# Tuning a minibinder against a fish CARD domain-containing protein

One arginine stands out at this site: it projects from a loop, while the rest of the surface is built from helices. The target is a CARD domain-containing protein from Percomorphaceae, possibly just one domain of it, and the binder is a three-helix protein of 65 residues.

Target sequence: MSARVPAAERLLTVRSQFIERVSEPVLNKLLDKLLQQRVINDQEMESVRSKQSRADKARDMIDTVRRKSSEASSLLIAALCEADRCLSTDLNLNEDRLGKMLMEMTQRLKVSCLMNKGW

Starting binder: MSENLREEIREIFEELYEEADDKEQLIRLLDFLKDIIEEEGKEYGNLEEAMKIWRELYKEFVSRA

Modelled complex:
């Protein structure tokens, strides 16, 4: 389908608005989720946390994720929808079904693979 | 090999097959999830069984696309 815009391009389109508008509490929620879903590693998380300003943290986060892949970008969009529905709605990002689907699939697989460890 | 594990993985493959725009996207989605499972599964006892099932279904679904 030629009509679908890759999530990495969607993130680039909204980049300036994300940097200007995302709050530091929301950035902390996003970091936790992205690390949990292994979109970013510990080193990338520390890079974001080491930035001195909220804007620089937001810049580092969105640029790190969008450069990885459109699949990683979809996960950031889904995480933003959970952490700040108003912002994600204003940026027209709450329509990314792939990100929500991948988050759900990851959880389903973790449950299936934990049979020997228990919860 | 658990029938529940195989069926769960197959359901995920079917859903990704329907969602992917083309073969190349299907491969990228499957590889993304595979990397997550391999890293998460190091802590879990079913990793080798899951990866055997994954490889079998991968061949089946990529040949369909």
């Amino acid at each position: 389908m030629s009509a679908r815009v890759p999530a990495a391009e969607r993130l680039l389109t909204v980049r300036s608005q994300f940097i200007e508008r995302v709050s530091e509490p929301v950035l902390n929620k996003l970091l936790d989720k992205l690390l949990q879903q292994r979109v970013i590693n510990d080193q990338e998380m520390e890079s974001v946390r080491s930035k001195q300003s909220r804007a620089d943290k937001a810049r580092d986060m969105i640029d790190t994720v969008r450069r990885k892949s459109s699949e990683a970008s979809s996960l950031l969009i889904a995480a933003l929808c959970e952490a700040d529905r108003c912002l994600s709605t204003d940026l027209n990002l709450n329509e990314d079904r792939l990100g929500k689907m991948l988050m759900e699939m990851t959880q389903r697989l973790k449950v299936s693979c934990l049979m020997n460890k228990g919860w | 090999m658990s029938e529940n594990l195989r069926e769960e993985i197959r359901e995920i493959f079917e859903e990704l097959y329907e969602e992917a725009d083309d073969k190349e996207q299907l491969i990228r989605l499957l590889d993304f999830l595979k990397d997550i499972i391999e890293e998460e599964g190091k802590e879990y006892g079913n990793l080798e069984e899951a990866m055997k099932i994954w490889r079998e279904l991968y061949k089946e679904f990529v040949s369909r696309a």

All structures and changes in binding described here are predicted, not measured. Each round tests one mutation on the working design, the best so far, and only predicted improvements are carried forward.

## Round 1: Tyr44Gln

Tyr44, in the binder's second helix, rests against the target's Leu114. With Tyr44Gln applied, binding is presumably maintained. Glutamine touches both Cys113 and Leu114 of the target, so an aromatic ring seems dispensable here. The working design keeps tyrosine.

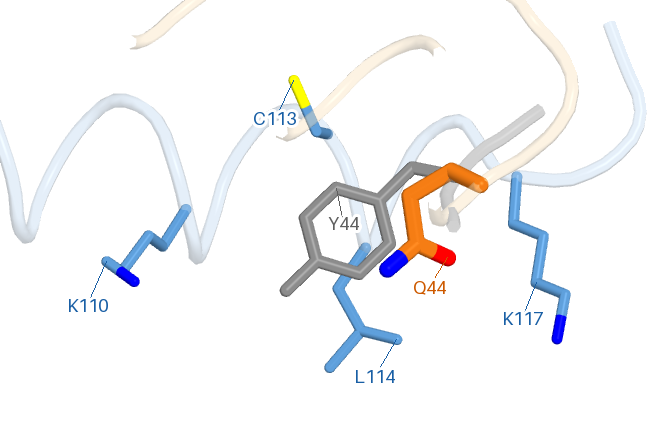
Tyr44Gln near the target's Cys113 and Leu114, with the old side chain gray, the new one orange and target residues blue. In every panel, a dashed line is a polar contact in that particular model; the description keeps to bonds found in a majority of the models.

## Round 2: Phe32His

Phe32, midway along the same helix, lies against the target's Glu71, Leu75 and Leu102. Phe32His appears beneficial to predicted binding and enters the working design. Histidine trades those contacts for a hydrogen bond to the backbone of the target's Gln37. A ring with polar nitrogens may suit this partly polar surface better than a purely hydrophobic one.

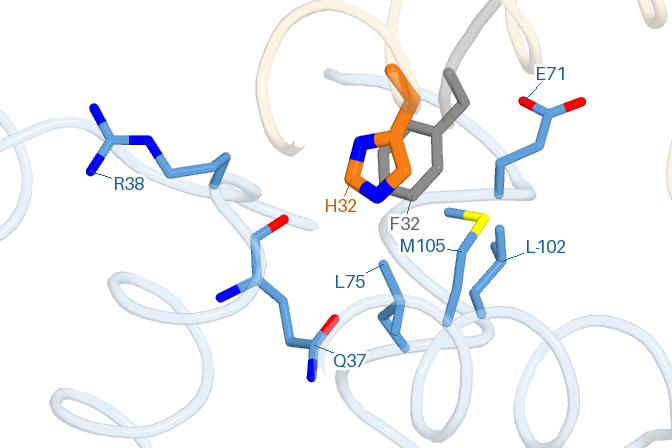
Phe32His with the target's Gln37, Glu71, Leu75 and Leu102.

## Round 3: Glu39Asp

Further along, the binder's Glu39 now only grazes Arg38, the target's loop arginine. Modelled binding under Glu39Asp is improved, and the mutation is kept. Aspartate nestles against Arg38 and forms a salt bridge, probably because the shorter side chain places its charge better.

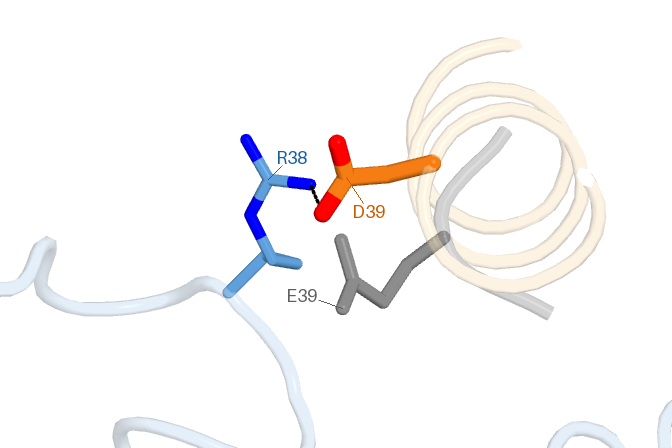
Glu39Asp beside the target's Arg38.

## Round 4: Met1Ser

Met1, at the binder's N-terminus, leans on the target's Asn116. Introducing Met1Ser leaves predicted affinity essentially unchanged. Serine scarcely reaches the target's Met115 and Asn116, but the binder's Ser2 gains a backbone hydrogen bond to Asn116, which may compensate.

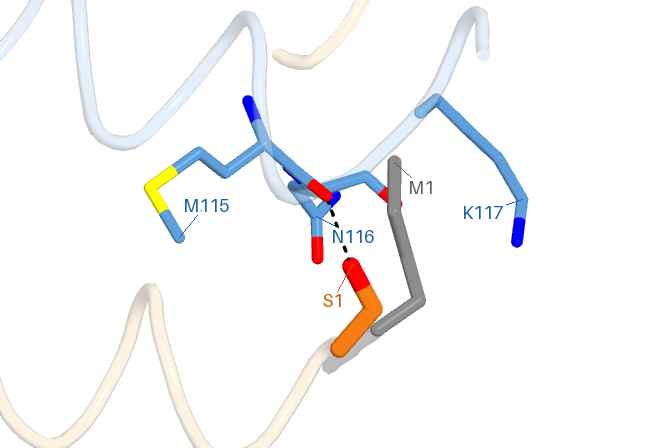
Met1Ser with the target's Met115 and Asn116.

## Round 5: Glu40Tyr

Glu40, in the second helix, lies along the target's Lys110 and pairs with its charge. Where Glu40Tyr is made, computed affinity is preserved. The ring spreads over the target's Thr106, Leu109, Lys110 and Cys113, and this broader packing plausibly offsets the lost salt bridge.

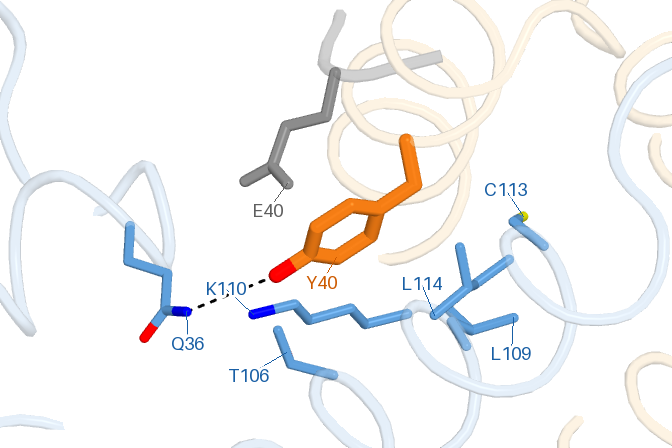
Glu40Tyr among the target's Thr106, Leu109, Lys110 and Cys113.

## Round 6: Tyr44Glu

In the current working design, Tyr44 contacts the target's Leu114 and Trp119. With Tyr44Glu applied, binding is presumably reduced. Glutamate touches the target's Cys113 and Leu114 and even forms a salt bridge with Lys117. Since neutral glutamine was tolerated, the cost may come from placing a charge against a hydrophobic patch.

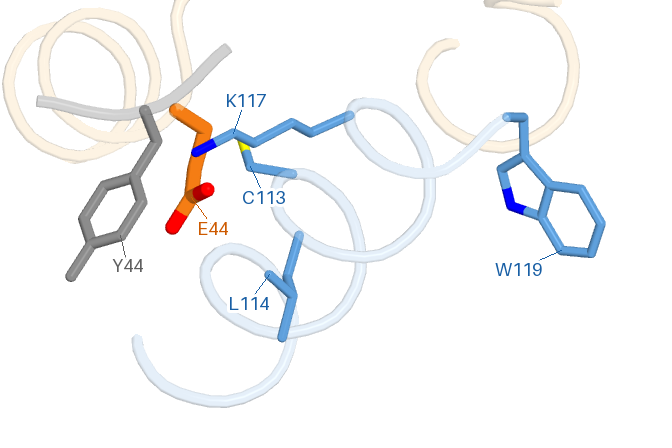
Tyr44Glu with the target's Cys113, Leu114, Lys117 and Trp119.

## Round 7: Asp39Asn

The binder's Asp39 holds the target's Arg38 through packing and a salt bridge. Asp39Asn appears detrimental to predicted binding. Asparagine, almost identical in shape, still touches Arg38 but cannot pair with its charge. Together with round 3, this suggests that both charge and length matter.

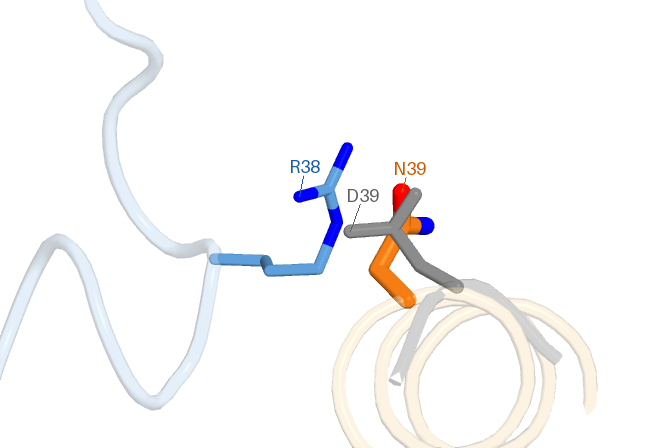
Asp39Asn next to the target's Arg38.

## Round 8: Ile9Leu

Ile9, in the binder's first helix, sits against the target's Cys113. Modelled binding under Ile9Leu is impaired. Leucine only brushes the target's Leu109, and the binder's residues 12 and 15 lose contact with the target's Met105. The different branching of leucine may unsettle how this helix lies.

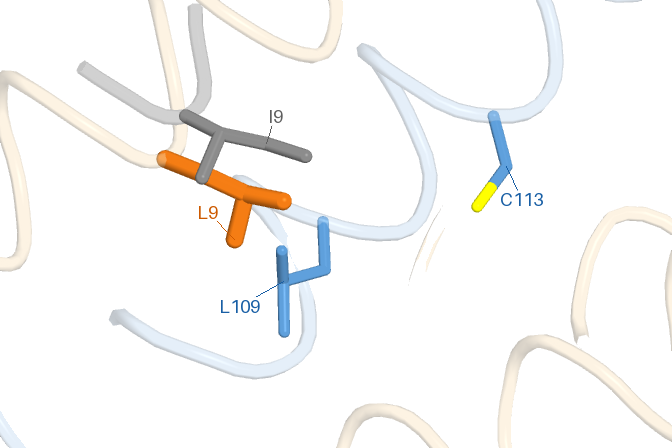
Ile9Leu with the target's Leu109 and Cys113.

## Round 9: Asp21Pro

Asp21, in the loop between the binder's first two helices, has only marginal contact with the target's Arg4. Introducing Asp21Pro sharply decreases predicted affinity. Proline makes no lasting contact with the target. So little is lost directly that its rigid backbone may instead be distorting the turn.

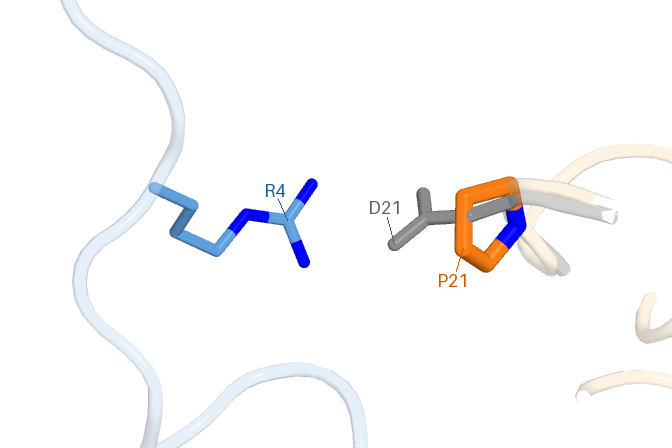
Asp21Pro and the target's Arg4.

## Round 10: Glu8Ala

Glu8, in the first helix, presses against the target's Ser112. Where Glu8Ala is made, computed affinity falls steeply. Alanine hardly reaches Ser112. The missing charge may also matter, since Glu8 pairs with the target's Arg108 in the starting model.

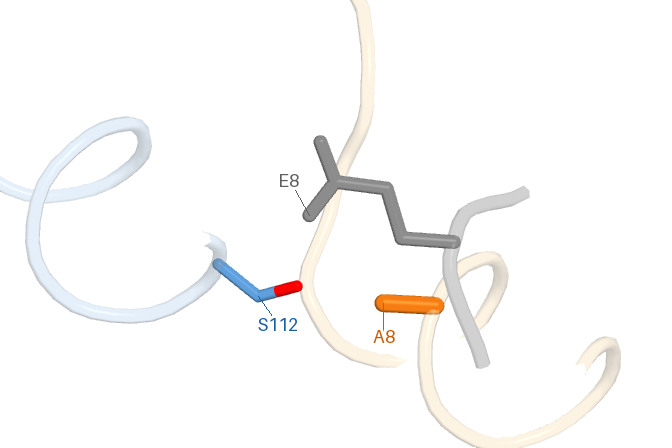
Glu8Ala beside the target's Ser112.

## Round 11: Arg28Asn

Arg28, early in the second helix, forms a salt bridge with the target's Glu71. With Arg28Asn applied, binding is presumably reduced. Short, neutral asparagine barely meets Glu71, and the binder's Gln25 loses its hydrogen bond to that residue too. Losing both polar links probably explains the drop.

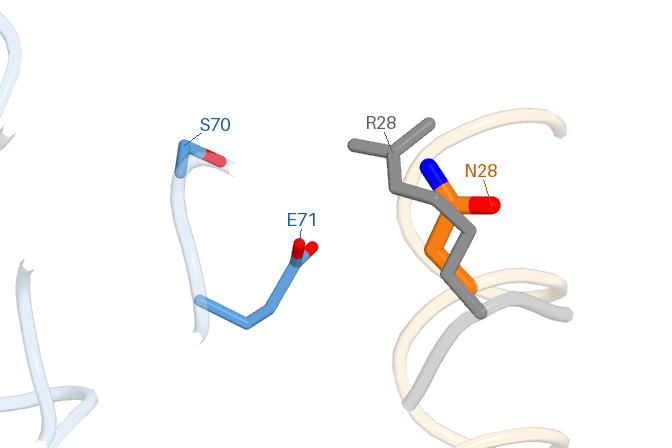
Arg28Asn with the target's Ser70 and Glu71.

## Round 12: Glu11Gln

Glu11, in the first helix, just skims the target's Arg108. Glu11Gln appears inconsequential for predicted binding. Glutamine's contact is equally faint, suggesting that this peripheral charge contributes little.

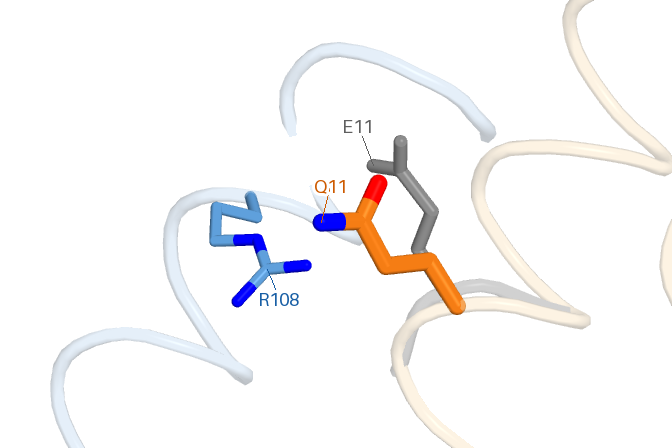
Glu11Gln near the target's Arg108.

## Round 13: Arg28Val

The working design still has Arg28 paired with the target's Glu71. Modelled binding under Arg28Val is severely impaired. Valine touches Glu71 but offers it no polar partner. It also favors helices poorly, which may add to the loss of charge it shares with asparagine.

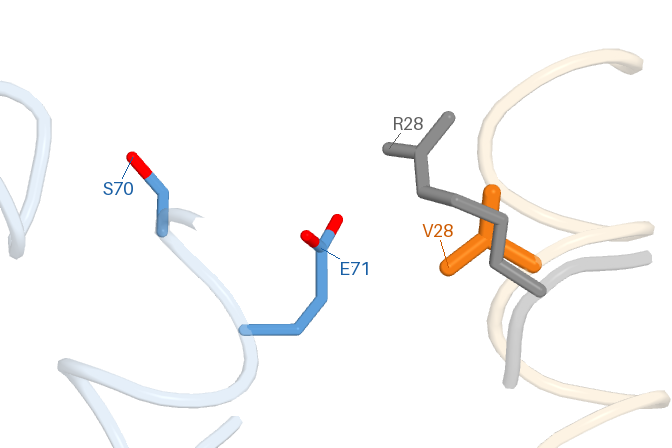
Arg28Val with the target's Ser70 and Glu71.

## Round 14: Asp21Arg

Back in the binder's loop, Asp21 sits at the fringe of the target's Arg4. Introducing Asp21Arg leaves predicted affinity about the same. Arginine finds no stable partner, and tolerance of this charge reversal argues that attraction to Arg4 is not essential.

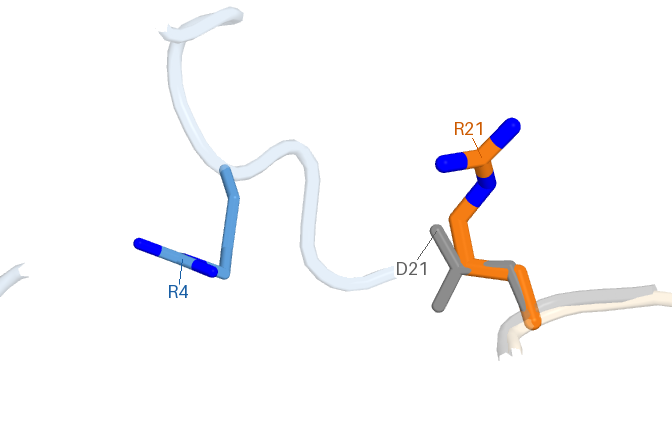
Asp21Arg and the target's Arg4.

## Round 15: Met1Asn

The binder's terminal Met1 still rests on the target's Asn116. Where Met1Asn is made, computed affinity is preserved. The binder's Asn1 and Ser2 both make backbone hydrogen bonds to Asn116. As with serine, the methionine side chain seems replaceable.

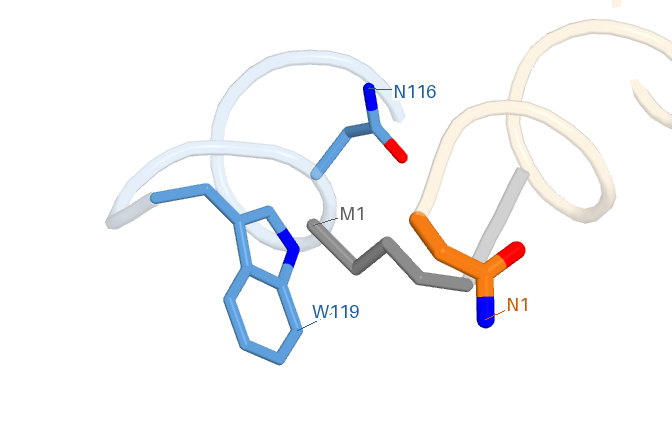
Met1Asn with the target's Asn116 and Trp119.

## Round 16: Asp21Trp

This mutation puts a bulky ring in place of Asp21 and its faint contact with the target's Arg4. With Asp21Trp applied, binding is presumably greatly reduced. The model settles on no reliable binding arrangement, so there are no trustworthy contacts to explain the loss.

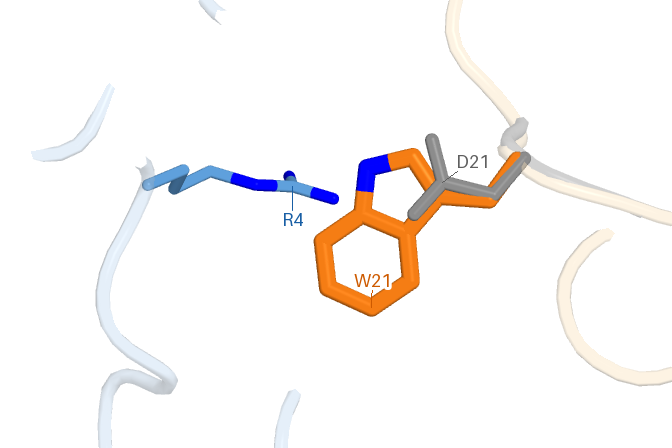
Asp21Trp near the target's Arg4, with the variant overlaid on the earlier design's pose.

## Round 17: Asp21Lys

Lysine, long and positively charged, replaces the same Asp21 at the edge of the target's Arg4. Asp21Lys appears detrimental to predicted binding. Lysine likewise only grazes Arg4. Charge repulsion alone is a poor explanation, because arginine was tolerated, and the contacts do not account for the difference.

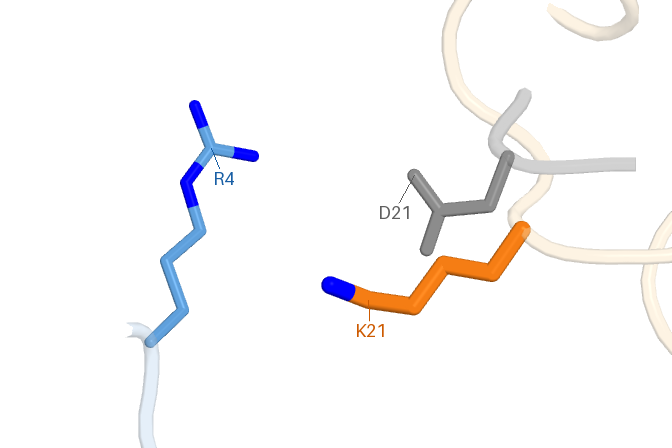
Asp21Lys and the target's Arg4.

## Round 18: Ile12Met

Ile12, in the middle of the first helix, lies against the target's Met105, Arg108 and Leu109. Modelled binding under Ile12Met is improved, and the mutation is kept. Methionine touches the same residues, so its flexible, unbranched chain may simply fit them better. Elsewhere, the binder's Asp35 gains a salt bridge to the target's Arg38, and its Ile36 meets the target's Leu109.

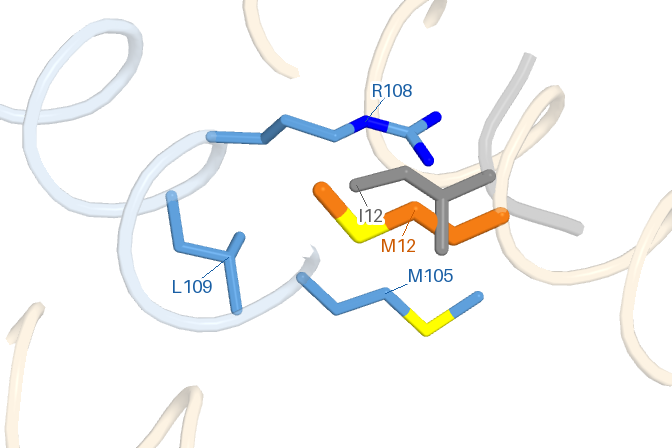
Ile12Met against the target's Met105, Arg108 and Leu109.

## The combined design

The best design carries Phe32His, Glu39Asp and Ile12Met. It is predicted to bind far better than the starting binder, and its interface is modelled with confidence.

Final binder: MSENLREEIREMFEELYEEADDKEQLIRLLDHLKDIIEDEGKEYGNLEEAMKIWRELYKEFVSRA

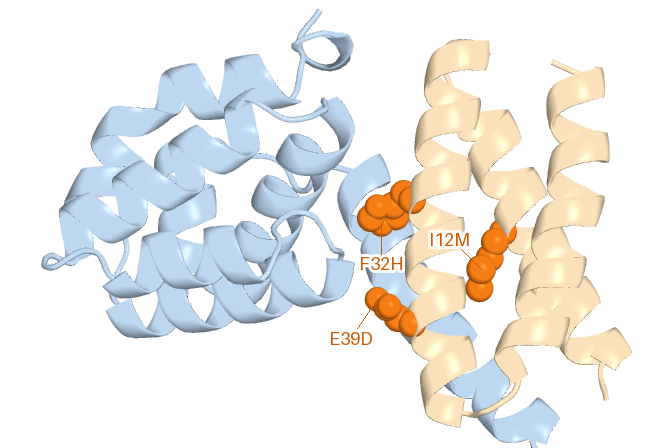
The final complex, with the target pale blue, the binder pale orange and the side chains that differ from the start as orange spheres.

## What this target wants from a binder

The predictions favor a hydrophobic center covering the target's Leu98, Leu102, Met105 and Leu109. The binder supplies it through Ile9, Met12, Leu16, Leu29, Leu33, Ile36 and Ile37. Where tested, shape matters: isoleucine is preferred to leucine at position 9, and methionine to isoleucine at 12.

Around that center, the models favor well-placed polar partners. The binder's Glu8 meets the target's Arg108 and Ser112, its Arg28 pairs with the target's Glu71, and its His32 hydrogen-bonds to the target's Gln37. For the target's Arg38, a short acid works best at binder position 39, joined in the final model by the binder's Asp35 and Glu38.

Binder positions 1, 11 and 40 tolerate the substitutions tried, and 44 accepts glutamine. The predictions argue against trimming Glu8 to alanine, replacing Arg28 with a short neutral residue, neutralizing Asp39 or putting an acid at 44. They also disfavor proline, tryptophan and lysine at loop position 21, which can be sensitive even though it has almost no contact with the target.